# Side-chain changes in a minibinder against a Bacillales cofactor biosynthesis protein

The target is a dinitrogenase iron-molybdenum cofactor biosynthesis domain-containing protein from Bacillales, or possibly one domain of it. The binding site spans exposed strands, a loop rich in acidic residues and a neighboring helical patch. The binder is a helical miniprotein of 76 residues.

Target sequence: MRSMIIALVLDHDENIVPIIDGTIVRIYDTESGKYQDYPNPALHLKEGRRGAVLRFAQEKGAAVFASPPKTFCELSYAKAQENHIQFCQLDGPITFDAFQELFNNGKILIKDHLPAQEIVPS

Starting binder sequence: NYFYDYFSRLSEREQRRELRRVTRDPRFRREFGRYLQEAARESGSGRLSREERRFYYRMIRLFFEYYPEFFEFFRQ

The two are predicted to dock like this:
Amino acid sequence: MRSMIIALVLDHDENIVPIIDGTIVRIYDTESGKYQDYPNPALHLKEGRRGAVLRFAQEKGAAVFASPPKTFCELSYAKAQENHIQFCQLDGPITFDAFQELFNNGKILIKDHLPAQEIVPS
Amino acid sequence: NYFYDYFSRLSEREQRRELRRVTRDPRFRREFGRYLQEAARESGSGRLSREERRFYYRMIRLFFEYYPEFFEFFRQ
Repeated sequence: MRSMIIALVLDHDENIVPIIDGTIVRIYDTESGKYQDYPNPALHLKEGRRGAVLRFAQEKGAAVFASPPKTFCELSYAKAQENHIQFCQLDGPITFDAFQELFNNGKILIKDHLPAQEIVPS
Repeated sequence: NYFYDYFSRLSEREQRRELRRVTRDPRFRREFGRYLQEAARESGSGRLSREERRFYYRMIRLFFEYYPEFFEFFRQ
């Protein structure tokens, strides 16, 4: 079992989605299996949304961010790397329950980099 | 819970109308905000059904439209 604090953004159906597409930020502690939910800071911002959510997640202790394609733009991705954030690279949206199952079975890739095609141009 | 029982039976349009009305009252804003904060904390305990979590997420989205200061409840 890998112990880490993972941030992820969920839509109304609890699908893990890009930062700007979701309603809540979930801070998930893989050791305890528990999590805390917060309103997504992007909901009330017109600019700097991805960076604000990244900073919020780090303030809550997250070192890993679950990242379906198009979660980060060039600026927020650079900031995440600067802050040594790792990524759970996802091929697309999946439910939190599916993510939790895959992670617990060692099937989630933890990476220091994301493919360039998954990064939104700034 | 009273907020869940009252709002969960409303359509989304009706929920939006009622939230717009009640968020004009600072006392309601604080009480409903506290309810949502507590529901967020309870979501990790596994005690909420999927329908209850889905309702709570919708209420957060709608509540933020009229009371964006709600985020400060979570910075503590």

All structures and outcomes here come from computation, and none is an experimental measurement. Each variant is built from, and compared with, the best design so far, called the template.

At the start, binder helix 3 lies along the target strand carrying Tyr35 to Asp37. Helix 4 runs from the target's His12 loop across Thr23 and Ile24 toward Pro39, and helix 5 sets phenylalanines against the region from Tyr38 to His44.

## Helix 4, from the His12 loop to Pro39

The first variant is Y57E. Binder Tyr57 rests against target His12, Glu14 and Ile24 and hydrogen bonds to Glu14 and Arg26. Predicted binding is reduced, and the starting design remains the template. The model cannot place this variant reliably, so its contacts are unknown. Glutamate probably offers too little nonpolar surface to Ile24 while bringing a negative charge close to Glu14.

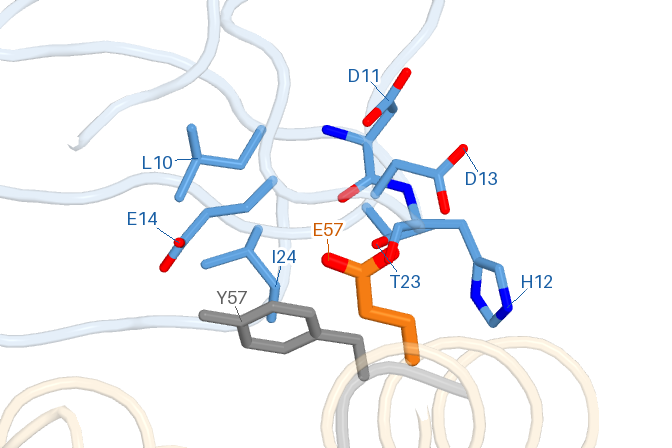
Y57E beside target His12, Glu14 and Ile24, with the old side chain in gray, the new one in orange and target residues in blue. Here and below, any dashes link polar atoms that lie close in one sampled model; the text follows the consensus of the predictions, so the two can differ.

Next comes R50Q+R58E+F64G. Binder Arg50 hydrogen bonds to the backbone of target Asp13 and forms a salt bridge with Glu14, Arg58 has no steady partner, and Phe64 lies against target Pro39 and Leu43. The combination reduces predicted binding and leaves the arrangement of the complex uncertain. The binder becomes less positive near an acidic loop and gains a glycine, which tends to loosen a helix. Either effect could contribute.

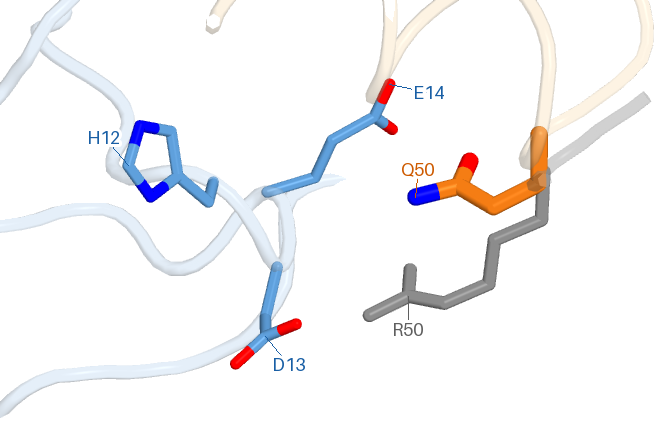
R50Q with target His12, Asp13 and Glu14.

R53N+R54K+F64L alters Phe64 along with two other binder arginines. Arg53 forms a salt bridge with target Glu14, although it also lies near the positive Arg26, and Arg54 pairs with Asp13. Here too predicted binding is reduced, with no dependable structure to inspect. Asparagine cannot form a salt bridge, whereas lysine keeps the charge and leucine stays nonpolar, but the three effects cannot be separated.

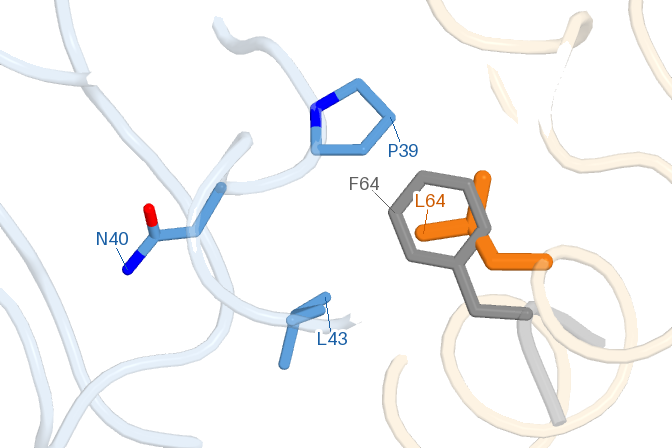
F64L with target Pro39, Asn40 and Leu43.

R53N+R54N+F74M replaces the same arginines together with binder Phe74, which covers target Tyr38 and Pro39 and makes a backbone hydrogen bond to Lys60. The result is reduced predicted binding and another uncertain placement. Removing the partners of target Asp13 and Glu14 is a plausible cause, as is exchanging a flat ring for a flexible chain.

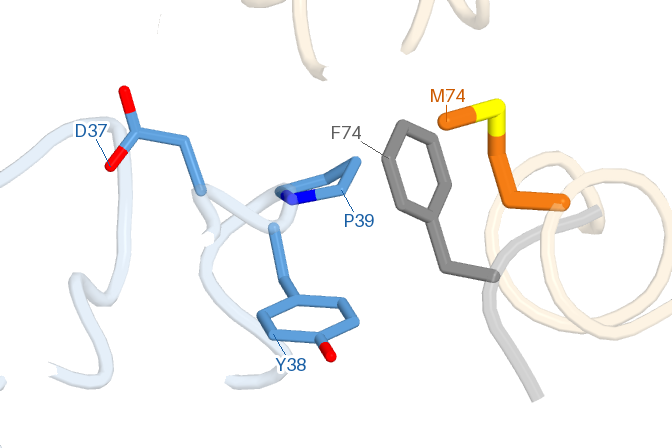
F74M, laid onto the template's pose, with target Asp37, Tyr38 and Pro39.

Y57I returns to the binder tyrosine that touches target His12, Glu14 and Ile24 and hydrogen bonds to Glu14 and Arg26. Predicted binding is greatly improved, and this variant becomes the template. Ile57 gives up the hydrogen bonds and fits against target His12, Thr23 and Ile24. Binder Arg54 and Arg58 now reach target His12, and Ser43 gains a hydrogen bond to Tyr35, while the Arg50 salt bridge and the contact of Phe70 with target Pro39 are lost. A compact, branched hydrocarbon seems to suit this spot better than a long ring with a polar tip. Hydrogen bonds at an interface replace bonds to water, so giving them up need not cost much.

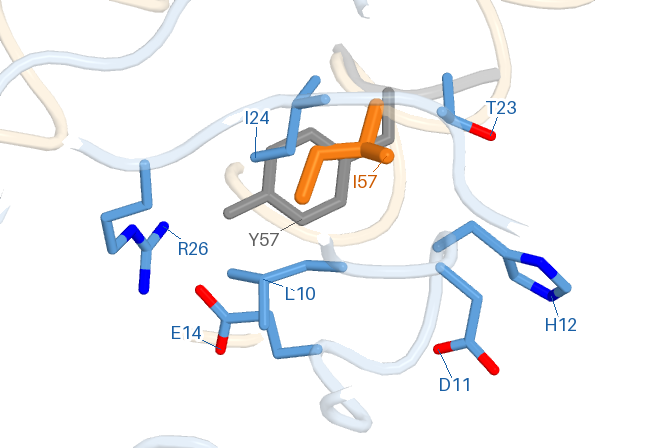
Y57I with target His12, Glu14, Thr23, Ile24 and Arg26.

## Helices 3 and 4 across the target strands

F64S changes, on its own, the binder phenylalanine lying over target Pro39 and Leu43. It improves predicted binding and is carried forward with Ile57. Ser64 touches only target Leu43. Elsewhere, binder Gly44 forms a backbone-to-backbone hydrogen bond with target Tyr35, and Phe70 regains Pro39, though Phe71 loses Pro41. Removing the ring may let the binder settle more closely along the strand. Smaller residues at position 64 appeared earlier in variants with reduced predicted binding, but always alongside other changes that could have masked a benefit.

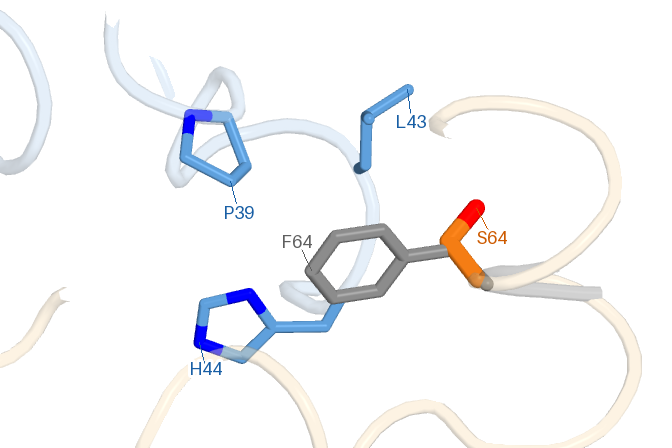
F64S with target Pro39, Leu43 and His44.

In G33A+S45E+R58N, binder Gly33 and Ser45 have no steady contact with the target, while Arg58 leans on target His12. Predicted binding is improved again, and all three changes enter the template. Glu45 lies against target Lys34 and forms a salt bridge with it, Asn58 keeps the His12 contact, and binder Ser43 now nestles against target Tyr35. Ala33 makes no steady contact but may stabilize helix 3, since alanine favors helices more than glycine does. The new charge pair is an attractive explanation, although this variant does not isolate it.

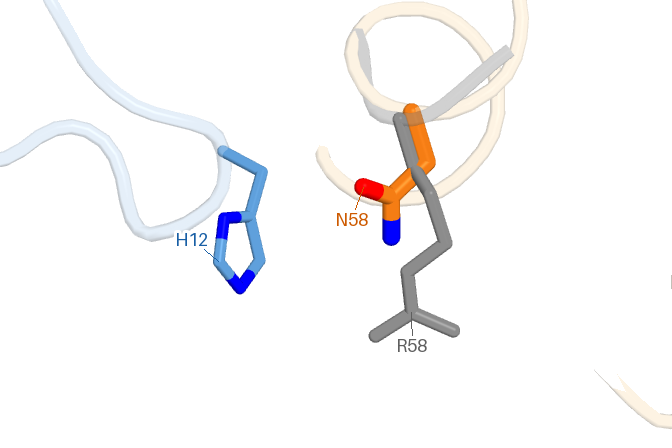
R58N beside target His12.

E45S+I57Y+S64F restores three starting residues. In the template, Glu45 pairs with target Lys34, Ile57 sits on His12, Thr23 and Ile24, and Ser64 only grazes Leu43. Predicted binding is sharply reduced. Ser45 has no steady partner, Tyr57 hydrogen bonds to target Glu14, Arg26 and Asp37, and Phe64 touches Pro39. Binder Ser43 turns its side-chain hydrogen bond from target Tyr35 to Asp37, and Gly44 loses its backbone bond to Tyr35. The pattern suggests that the two rings shift the binder away from its close fit along the strand, with the lost salt bridge perhaps adding to the cost.

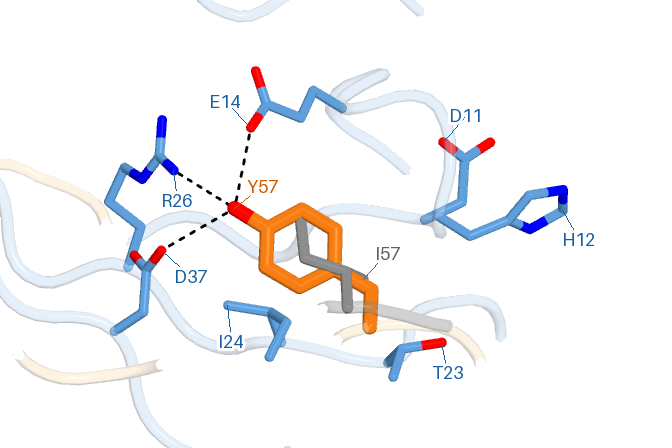
I57Y with target His12, Glu14, Ile24, Arg26 and Asp37.

S43L examines the binder serine that lies against target Tyr35 and hydrogen bonds to it through both backbone and side chain. This single change greatly reduces predicted binding. Leu43 keeps only the backbone bond. Binder Glu45 parts from target Lys34 and Tyr56 loses a hydrogen bond to Asp37, and new contacts of binder Ile60 with target Ile24 and binder Phe71 with target Phe56 do not compensate. Leucine lacks the hydroxyl and is probably too bulky for so close an approach, which would explain why neighboring interactions suffer.

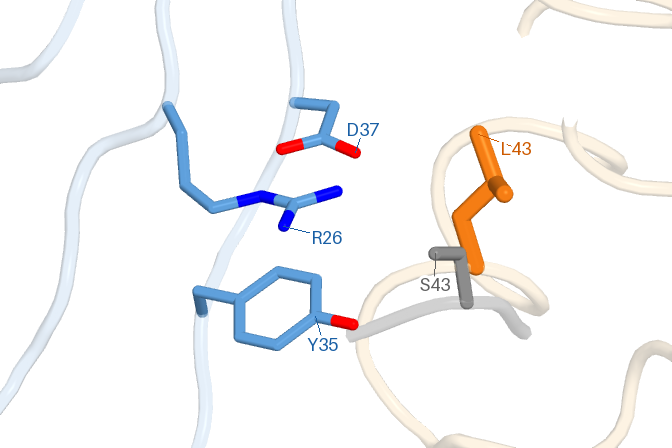
S43L with target Arg26, Tyr35 and Asp37.

I57Y alone replaces the isoleucine resting on target His12, Thr23 and Ile24. Predicted binding is reduced, though less than with the triple reversion. Tyr57 recovers its hydrogen bonds to target Glu14 and Arg26 but leaves Thr23, while binder Arg53 and Asn58 lose close contact with target Glu14 and His12, respectively. The preference for isoleucine thus holds in two backgrounds. The comparison also suggests that reverting position 45, position 64 or both contributed to the larger loss.

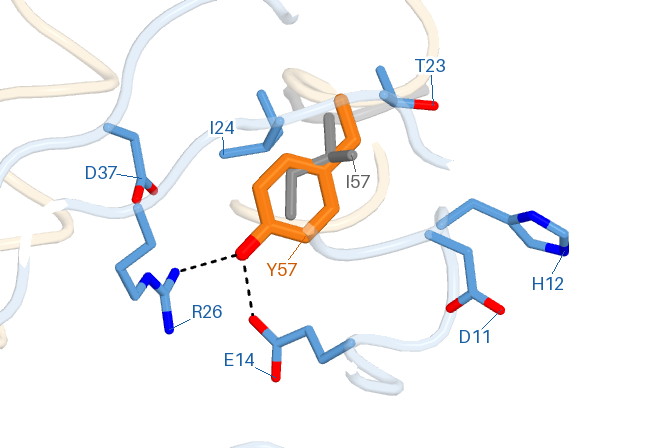
I57Y with target His12, Glu14, Thr23, Ile24 and Arg26.

## The Pro39 patch, the His12 loop and the strand between them

R61H+F71R+F74I involves helices 4 and 5. Binder Arg61 just brushes target Thr23, Phe71 spreads over Pro39, Asn40, Pro41, Leu43 and His44, and Phe74 covers Tyr38 and Pro39. A large reduction in predicted binding follows. His61 makes only glancing contacts, Arg71 hydrogen bonds to the backbone of target Pro41 and Leu43, and Ile74 retains Pro39 alone. Binder Phe70 also leaves target Pro39. Broad ring surfaces stack well against proline, so thinning this aromatic cluster is a likely cause, although no one change can be blamed.

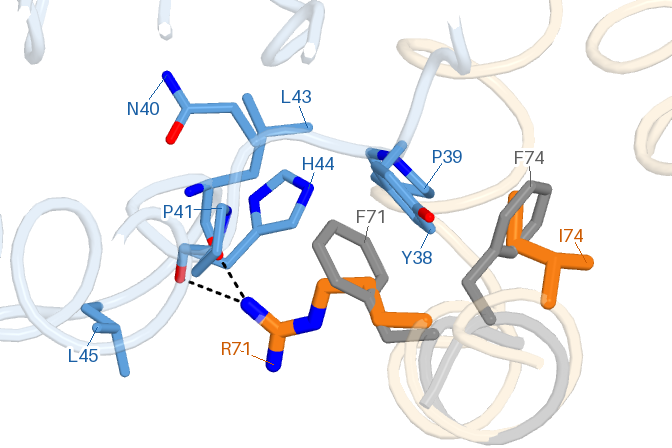
F71R+F74I with target residues Tyr38 to Pro41, Leu43 and His44.

I57R puts a long, positive side chain in place of the isoleucine on target His12, Thr23 and Ile24. Predicted binding is greatly reduced. Arg57 touches target Ile24, forms a salt bridge with Glu14 and hydrogen bonds to the His12 backbone, but it also comes close to the like charge of Arg26. On helix 3, Ser43 and Glu45 sit less snugly against target Tyr35 and Lys34. Repulsion and a poorer fit probably outweigh the new salt bridge. With target Glu14 and Arg26 both nearby, a charge of either sign here has an unfavorable neighbor.

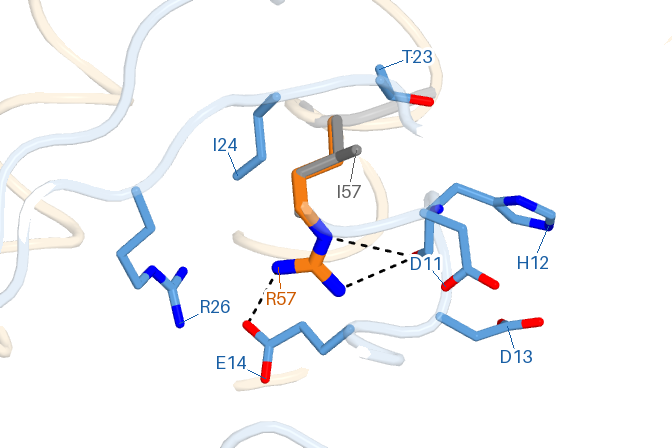
I57R with target His12, Glu14, Ile24 and Arg26.

I57P exchanges the same isoleucine, with its contacts to target His12, Thr23 and Ile24, for a small nonpolar ring. It reduces predicted binding, though less severely than arginine. Pro57 only skims those target residues. Binder Arg53 loses close contact with target Glu14, and Phe71 gains target Phe56 but leaves Asn40 and Leu43. Nonpolar character alone appears insufficient: proline is probably too short to fill the space, and it may distort helix 4.

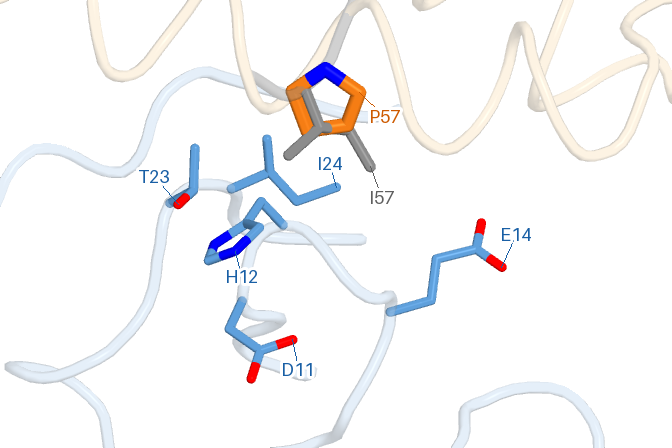
I57P with target His12, Thr23 and Ile24.

S43R+I57M+S64A changes the serine bonded to target Tyr35, the isoleucine on His12, Thr23 and Ile24, and the serine at the edge of Leu43. For this variant predicted binding is strongly reduced, and no reliable complex emerges. A large residue at binder position 43 is a reasonable suspect given the leucine result, but the effects of Met57 and Ala64 remain unknown.

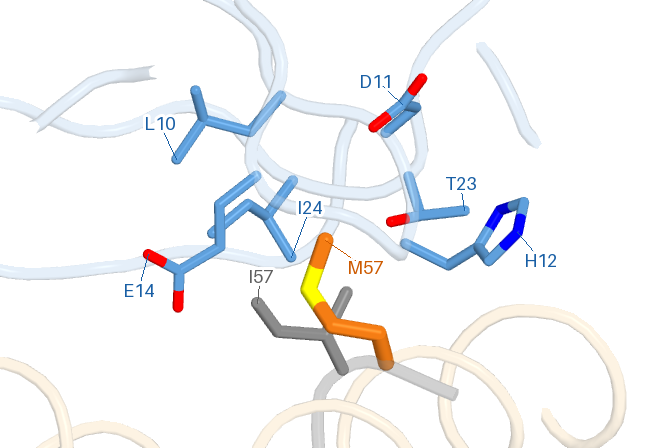
I57M with target His12, Glu14, Thr23 and Ile24.

A40D alters a helix 3 alanine whose methyl group rests against target Asp37. Predicted binding is greatly reduced, and the model no longer settles on a trustworthy position for the binder. The likely reason is that a larger, negative side chain is pressed against another carboxylate, adding both crowding and repulsion.

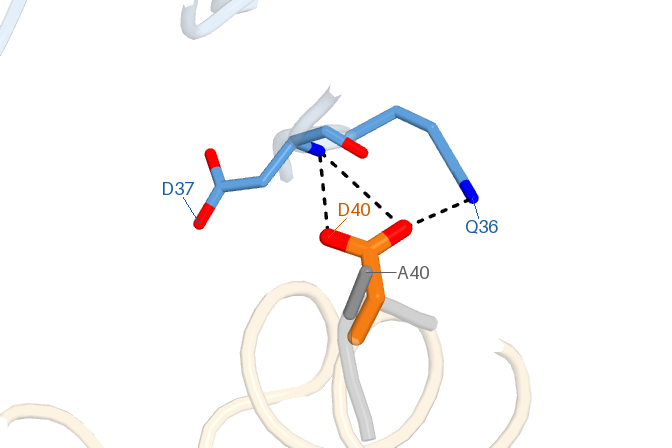
A40D with target Gln36 and Asp37.

F71M replaces the binder ring that spans target Pro39, Asn40, Pro41, Leu43 and His44. Predicted binding is essentially unchanged, and the template keeps Phe71. Met71 holds on to target Pro39, Leu43 and His44 while giving up Asn40 and Pro41. A sizable nonpolar side chain seems to be enough here, even without a ring.

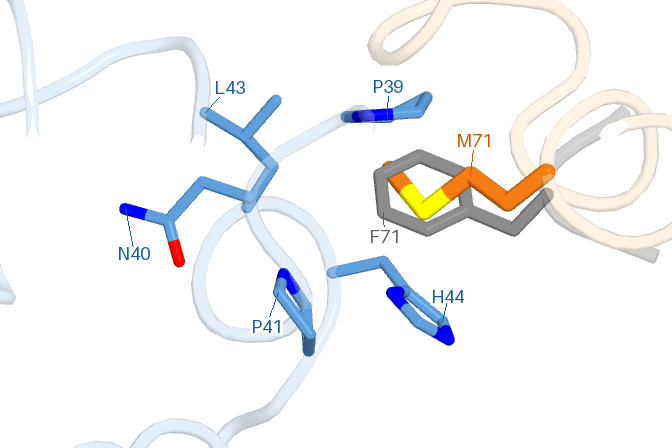
F71M with target Pro39, Asn40, Pro41, Leu43 and His44.

## What the target asks of a binder

The best design overall carries G33A+S45E+Y57I+R58N+F64S. Its predicted binding is greatly improved over the start, and its interface is modelled with confidence.

Final binder sequence: NYFYDYFSRLSEREQRRELRRVTRDPRFRREFARYLQEAARESGEGRLSREERRFYINMIRLFSEYYPEFFEFFRQ

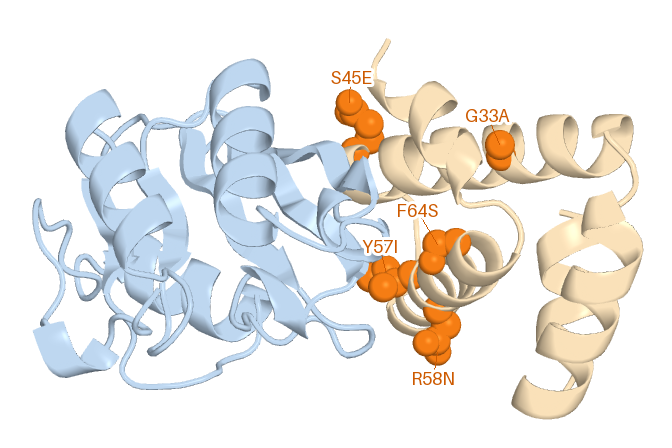
The final complex, with the target in pale blue, the binder in pale orange and side chains that differ from the start as orange spheres.

The predictions favor a close fit along the target strand from Lys34 to Asp37. On the binder, this means alanine at position 40 against target Asp37, serine at 43 and the Gly44 backbone bonded to target Tyr35, and probably glutamate at 45 opposite target Lys34. Aspartate at 40 and bulk at 43 are best avoided.

On helix 4, they favor a compact, branched nonpolar residue at position 57 over target His12, Thr23 and Ile24, with isoleucine preferred to tyrosine, proline or a charged residue. Position 64 does better with serine than with phenylalanine. Binder Arg53 and Arg54 pair with target Glu14 and Asp13 and seem worth keeping, though neither was changed alone.

Around target Pro39, the predictions favor broad nonpolar cover from binder Ile60, Phe70, Phe71 and Phe74, with methionine tolerated at 71. Across the site, they give little support to adding a hydrogen bond or salt bridge at the expense of a close fit.